# Substitutions in a minibinder against an NTF2-like protein

Target, an NTF2-like protein: MSDKQYPPVKQSTAQSDEEQKNVDVVKEYMRLAYSPKENKGRKTVEHLCHSDAYFIAPTTFPDCKSPQDYADSHSKVMAAVSDLHIDSYDVIFAKGGHVCLRYSASGSHVGEPHNGVEATGNKAAWHAAAIFEVQDGKIKGWIKEWDKLHMWKQLGWMKGDEYA

Starting binder: SKRIERIRENLAQIIKGYEQNKSDVSGDNAAEFEALLDELLRLLADPDATEEQIVAAFRRLFRRFMLITPNA

In silico complex, binder last:
Amino acid sequence: MSDKQYPPVKQSTAQSDEEQKNVDVVKEYMRLAYSPKENKGRKTVEHLCHSDAYFIAPTTFPDCKSPQDYADSHSKVMAAVSDLHIDSYDVIFAKGGHVCLRYSASGSHVGEPHNGVEATGNKAAWHAAAIFEVQDGKIKGWIKEWDKLHMWKQLGWMKGDEYA
Amino acid sequence: SKRIERIRENLAQIIKGYEQNKSDVSGDNAAEFEALLDELLRLLADPDATEEQIVAAFRRLFRRFMLITPNA
């Protein structure tokens, strides 16, 4: 069952030049991290990030501690979901050094096996909300909230309902 | 029962997935996962364990398993 589409939230045109630069840094990070062709792990994104940057998603990946770690981890997901991409930044804006976004991504399990599951051929679409912090033109950190179970069910990475 | 059979099948896949991700899992998170795995295995071997106990243990293990897999 596909997710119901939400209308885009109208974005303010009143962002400062600095706030727009912060949005642009976040978009470039996301483009690289979500590119199966370009994401070779942490080295791909480290130039956009402070060396001590944080990543927080304790309910879905507590061992991922930095945006650099996130790129490493996401490259492994994209080996399986090898056509993974961002469909849209449904809402994205900056307030000072924070960039808030809700984005939509999709892909299919047509690549490598994932956790012992051979390519299912299944398609998935999912959404996430995130808040990035940007300081001095580089990512200081970000937090992410999303429904990992919803993505896994669509991809066929779990069977039955005993896990719920 | 069919639920227990599905749990055994899912468990085999979870163990395979854990071995693939194990090098990326911190010691504390690995210990937590392994403790939950040991509990489920104990319950599966216990003739007095209820299906409800086994399902609950499986849910805890699976939720921890999701935490140790690569993040999208």

All structures and binding outcomes described here were computed rather than measured.

## Trial 1: V55D and F65I

The binder was modified through V55D and F65I, and its predicted affinity fell sharply. In helix 3, F65 had packed against target N115 and W152, while V55 had grazed target E162. The variant could not be placed reliably. Lost aromatic packing or repulsion between the new aspartate and target E162 may have contributed.

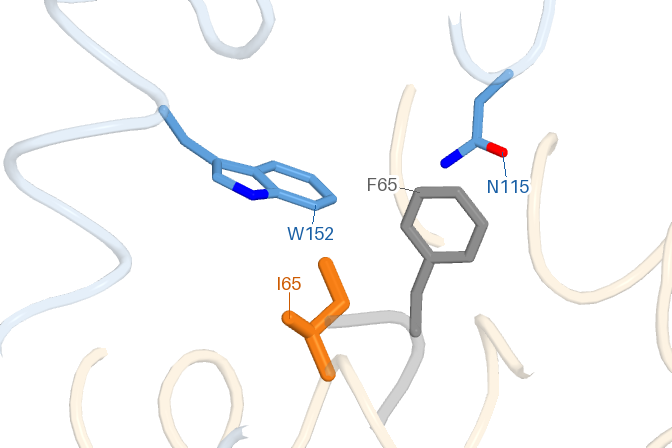
F65I is shown with the old side chain gray, the new one orange, and target N115 and W152 blue. Here and below, any dashes link polar atoms that lie close in one sampled model; the description keeps to bonds found in a majority of the models.

## Trial 2: D24S, V55M, R59F and L67F

The predicted effect of D24S, V55M, R59F and L67F on binding was unfavorable. Binder D24 had formed a salt bridge with target K76, R59 had hydrogen-bonded to the target's C-terminal backbone, and L67 had rested on target T59, T60 and P62. No dependable pose emerged, so losing those polar contacts remained only a possible cause.

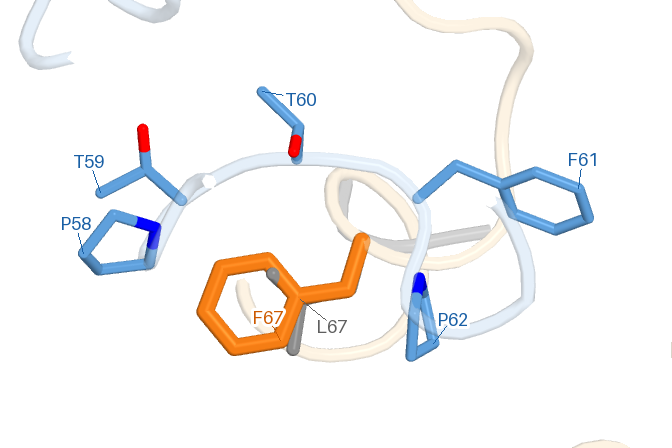
L67F is shown beside target residues P58 to P62.

## Trial 3: N29G, V55L, I68S and N71D

The binder bearing N29G, V55L, I68S and N71D was predicted to outperform the starting design and became the baseline. In the binder's C-terminal loop, N71 had contacted target F61, Y70 and S73. D71 hydrogen-bonded to target T60 and W146 and formed a salt bridge with K148, suggesting a site suited to a carboxylate. L55 packed against target E162, S68 brushed F61, and G29 gave up a hydrogen bond to D63. No single substitution could be credited.

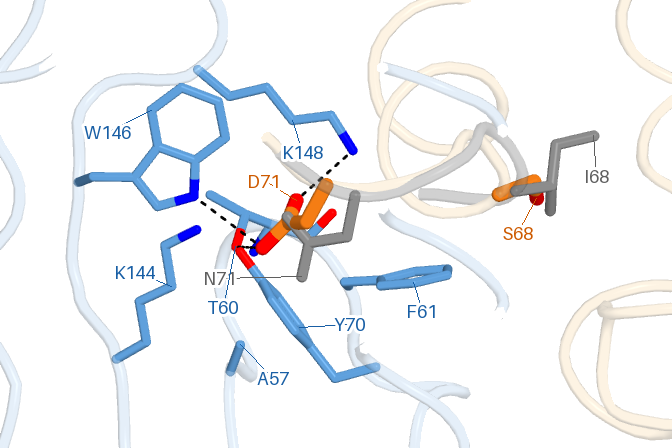
N71D and I68S are shown with target T60, F61, W146 and K148.

## Trial 4: R59Y and A72V

With R59Y and A72V, modelled affinity dropped steeply. Y59 lost the arginine's hydrogen bond to the backbone of target E162 and scarcely reached A164. At the binder's terminus, V72 kept the backbone hydrogen bonds to target Y34, Y70 and K144 and added packing against V77 and L84. The losses at position 59, or crowding around the valine, may have outweighed that packing.

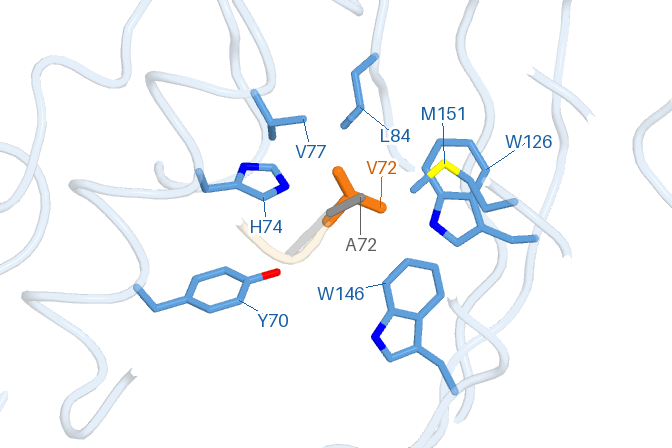
A72V is shown among target Y70, V77, L84, W126 and W146.

## Trial 5: T69Q

T69Q had a favorable computed effect on binding and was carried forward. This loop position kept its backbone hydrogen bond to target K148 and its packing against W152, while its side-chain hydrogen bond moved from K148 to N115. Glutamine's longer reach probably helped it link these target residues, although binder N21 and F65 lost their own contacts with N115.

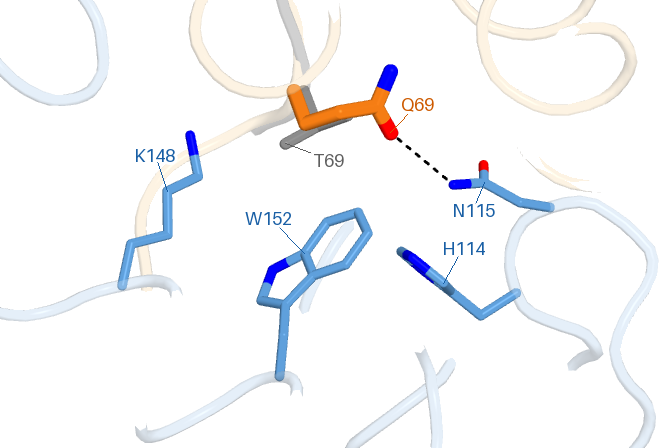
T69Q is shown with target H114, N115, K148 and W152.

## Trial 6: I7A and L67Y

The binder bearing I7A and L67Y greatly underperformed the baseline in the predictions. In helix 1, alanine retained little of the packing between I7 and target E162. In helix 3, Y67 kept the leucine's contacts with target T60 and P62 and added T59. Either the lost packing or a poorly accommodated ring could have been responsible.

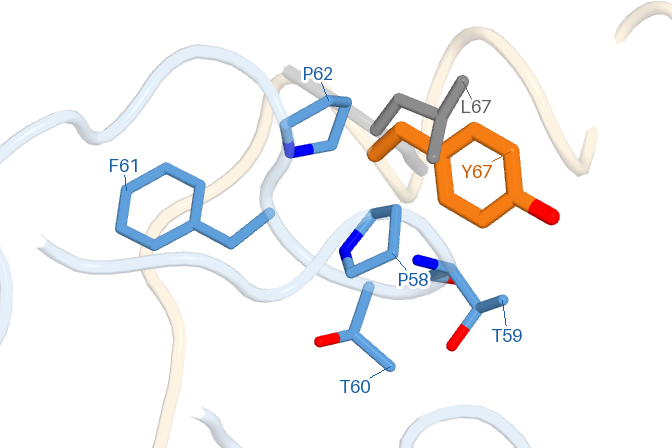
L67Y is shown beside target T59, T60 and P62.

## Trial 7: Q69H

Introducing Q69H lowered predicted affinity markedly. Q69 had linked target N115, K148 and W152, whereas the variant yielded no trustworthy complex. Histidine can form hydrogen bonds, but its shorter, stiffer side chain may not have reproduced glutamine's geometry.

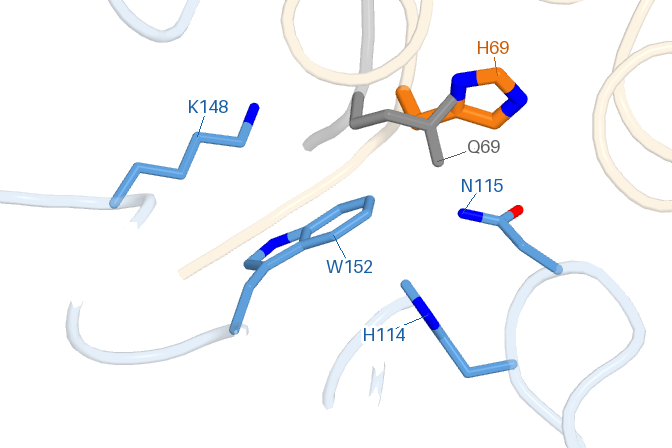
Q69H is shown near target N115, K148 and W152.

## Trial 8: D71W

The modelled effect of D71W on binding was strongly unfavorable. Tryptophan packed against target F61, Y70 and W146, but the hydrogen bonds to T60 and W146 and the salt bridge with K148 disappeared. Binder A72 also lost contact with target W146. Despite its aromatic lining, this site appeared to prefer a small, charged group.

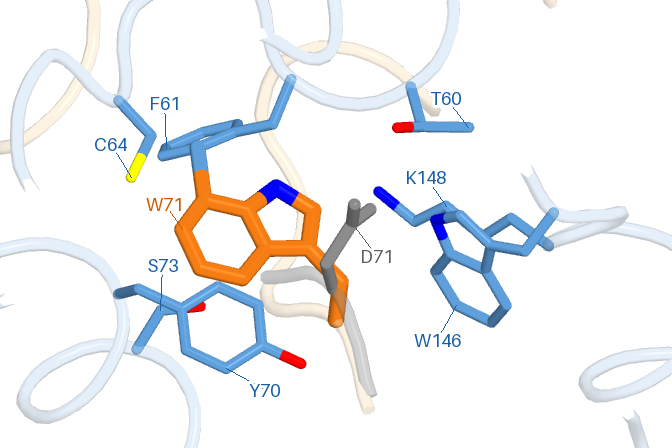
D71W is shown among target T60, F61, Y70, W146 and K148.

## Trial 9: R64W and S68Q

The binder bearing R64W and S68Q in helix 3 was predicted to fall far short of the baseline. W64 gave up a salt bridge with target D63 and found no stable replacement, while Q68 packed against target F61 and P62. Binder D71 exchanged its salt bridge with target K148 for one with K144, suggesting that the disturbance extended into the binder's loop.

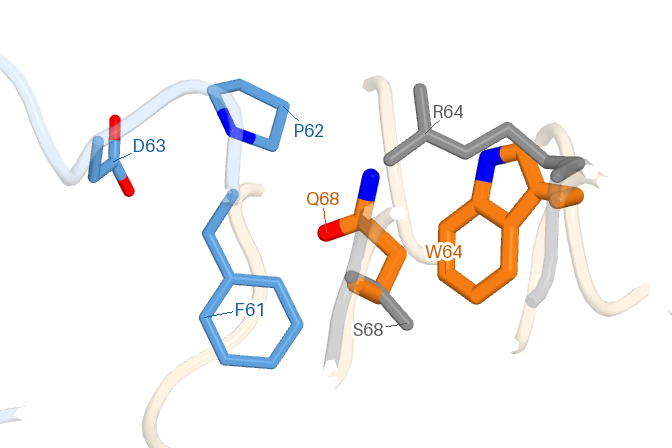
S68Q and R64W are shown with target F61, P62 and D63.

## Trial 10: Q13R and R59K

The binder was modified through Q13R and R59K, and its predicted affinity rose; both entered the baseline. In helix 1, R13 kept the glutamine's contacts with target V117 and W157, adding a hydrogen bond to the G156 backbone and packing against K159. These gains may have outweighed the like charge of that lysine. K59 packed along target E162 to A164, hydrogen-bonding to the backbone of A164 instead of E162.

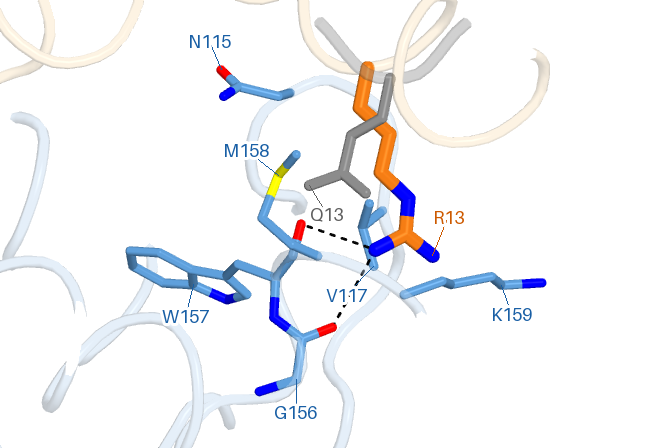
Q13R is shown with target V117, G156, W157 and K159.

## Trial 11: E9M, R13E, L55I and D71N

Together, E9M, R13E, L55I and D71N were highly unfavorable for computed binding. M9 and I55 lost contact with target K159 and E162, respectively. E13 formed a salt bridge with target K159 but lacked the arginine's hydrogen bonds to the target backbone. Neutral N71 still hydrogen-bonded to target W146 but lost the bond to T60 and the salt bridge with K148. These losses could not be weighed separately.

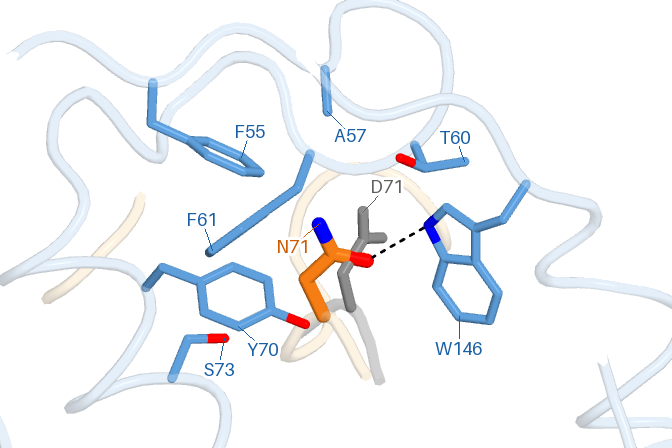
D71N is shown with target T60, F61, Y70, S73 and W146.

## Trial 12: Q69T

The binder bearing the reversion Q69T was computed to perform far below the baseline. Threonine again directed its side-chain hydrogen bond to target K148 rather than N115, while still packing against W152. As in trial 5, glutamine appeared better able to engage all three.

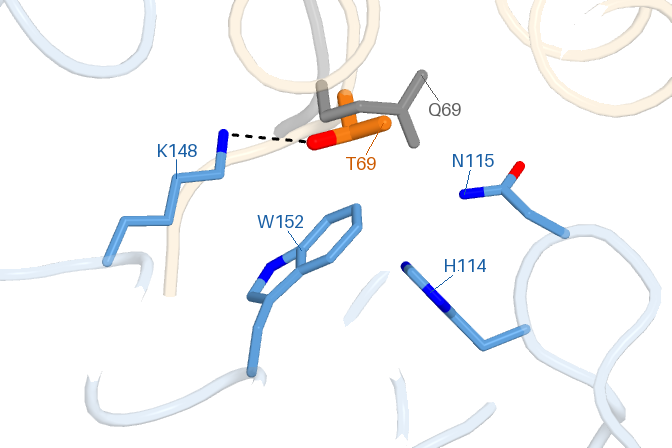
Q69T is shown with target H114, N115, K148 and W152.

## Trial 13: N10R

With N10R, expected affinity fell substantially. In helix 1, N10 had packed against target M158 and K159 and hydrogen-bonded to the K159 backbone. Arginine gained a salt bridge with target D161 but lost that hydrogen bond and the M158 contact, and binder R3 and R6 disengaged from target E162. The longer side chain probably disrupted how the target's tail lay against the helix.

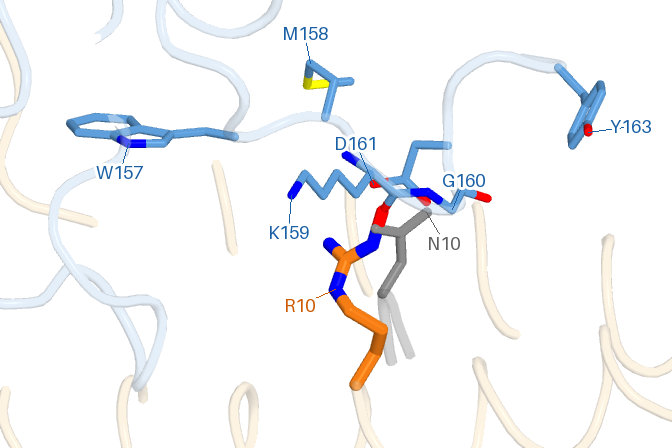
N10R is shown beside target M158, K159 and D161.

## Trial 14: N10R and K59R

The predicted effect of combining N10R and K59R was strongly unfavorable for binding. The binder shifted on the target, and R10 formed salt bridges with target D161 and E162, while binder R3 and R6 again lost E162. R59 retained only packing against target Y163. The new charge pairs apparently did not compensate for the contacts they replaced.

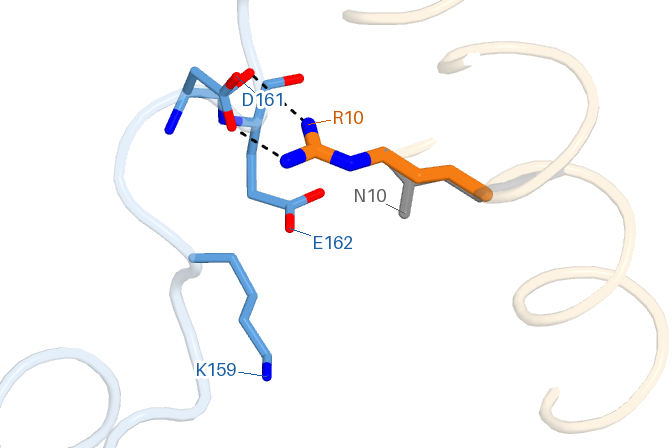
N10R is shown with target K159, D161 and E162, with the old binder superimposed on the new pose.

## Trial 15: N10R and Q69T

The binder bearing N10R and Q69T trailed the baseline widely in modelled binding. Here R10 kept the hydrogen bond to the target K159 backbone and paired with E162, but lost M158, and binder R3 and I7 lost their packing on E162. T69 reached target N115 but no longer bonded to K148. Preserving individual hydrogen bonds seemed insufficient when the surrounding contacts changed.

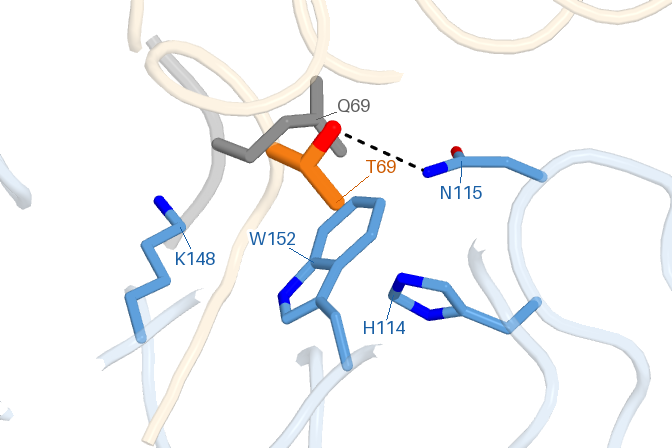
Q69T is shown near target H114, N115, K148 and W152.

## Trial 16: R13M

The binder was modified through R13M, and its predicted affinity held about steady, so R13 was retained. Methionine lost the hydrogen bonds to the target G156 and W157 backbones but packed against N115, V117, W152 and M158. Nonpolar packing and removal of the like charge near target K159 plausibly balanced the loss.

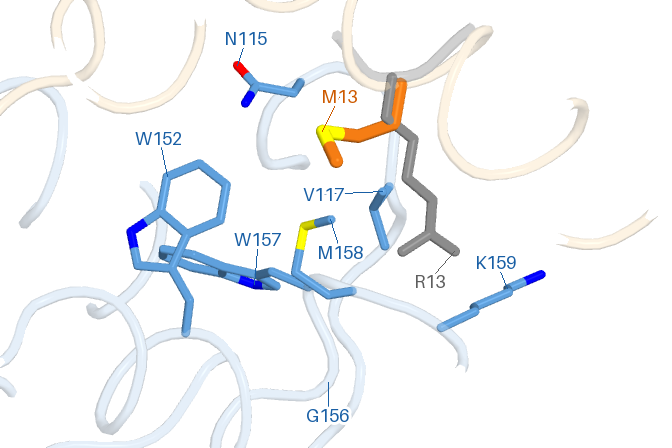
R13M is shown with target N115, V117, W152 and M158.

## Trial 17: K59R

The computed effect of K59R on binding was essentially null, and K59 stayed in the baseline. Like lysine, arginine packed against target Y163 and A164 and hydrogen-bonded to the target's C-terminal backbone. Their similarity pointed to Q13R as the main source of the gain in trial 10.

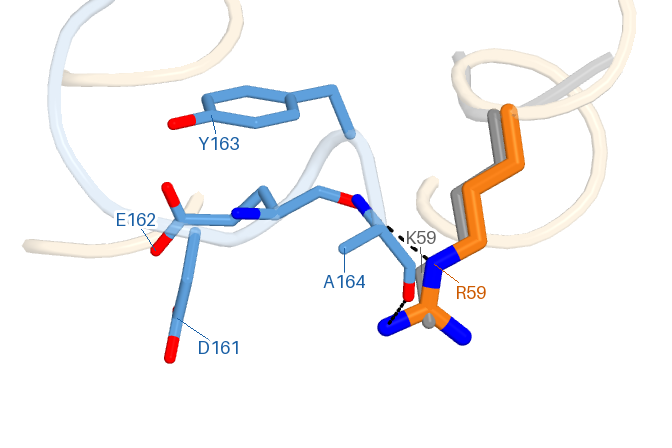
K59R is shown beside target residues D161 to A164.

## Trial 18: R3N, N10L, Q69R and D71Y

The binder bearing R3N, N10L, Q69R and D71Y was predicted to underperform the baseline severely. R3 had packed against target E162, and the other three positions had made polar contacts with target residues including K159, N115 and K148. The variant's placement was too uncertain to show which change mattered most.

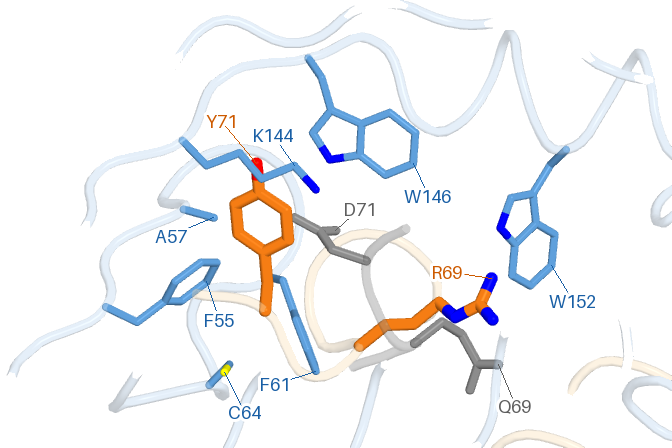
D71Y and Q69R are shown with target F61, K144, W146 and W152, with the variant superimposed on the earlier design's pose.

## The resulting design

The best design, from trial 10, carried Q13R, N29G, V55L, R59K, I68S, T69Q and N71D. Its interface was modelled with confidence, and its predicted binding far exceeded that of the starting binder.

Final sequence: SKRIERIRENLARIIKGYEQNKSDVSGDGAAEFEALLDELLRLLADPDATEEQILAAFKRLFRRFMLSQPDA

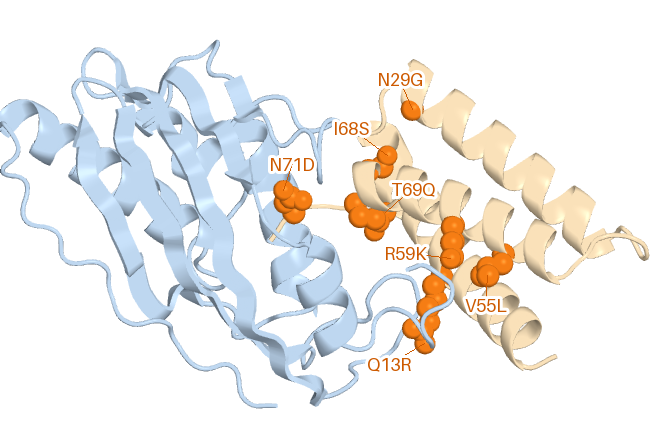
The final complex is shown with the target pale blue, the binder pale orange and the substituted side chains as orange spheres.

## What the predictions favored

In the binder's C-terminal loop, the predictions favored glutamine at 69, linking target N115, K148 and W152, and aspartate at 71, engaging target T60, W146 and K148. The small terminal A72 hydrogen-bonded through its backbone to target Y34, Y70 and K144.

Along the target's tail, they favored a compact asparagine at binder position 10, a long arginine or methionine at 13, and lysine or arginine at 59. Binder F58, F62, F65, M66 and L67 supplied hydrophobic packing, while R6, E9, D24 and R64 formed salt bridges, although none of these was tested alone.

The predictions argued against arginine at 10, threonine or histidine at 69, and tryptophan at 71. Aromatic residues at 59, 64 and 67 also fared poorly, though they were tried only in combinations. Added bulk or a new salt bridge generally failed to help when it displaced established polar contacts.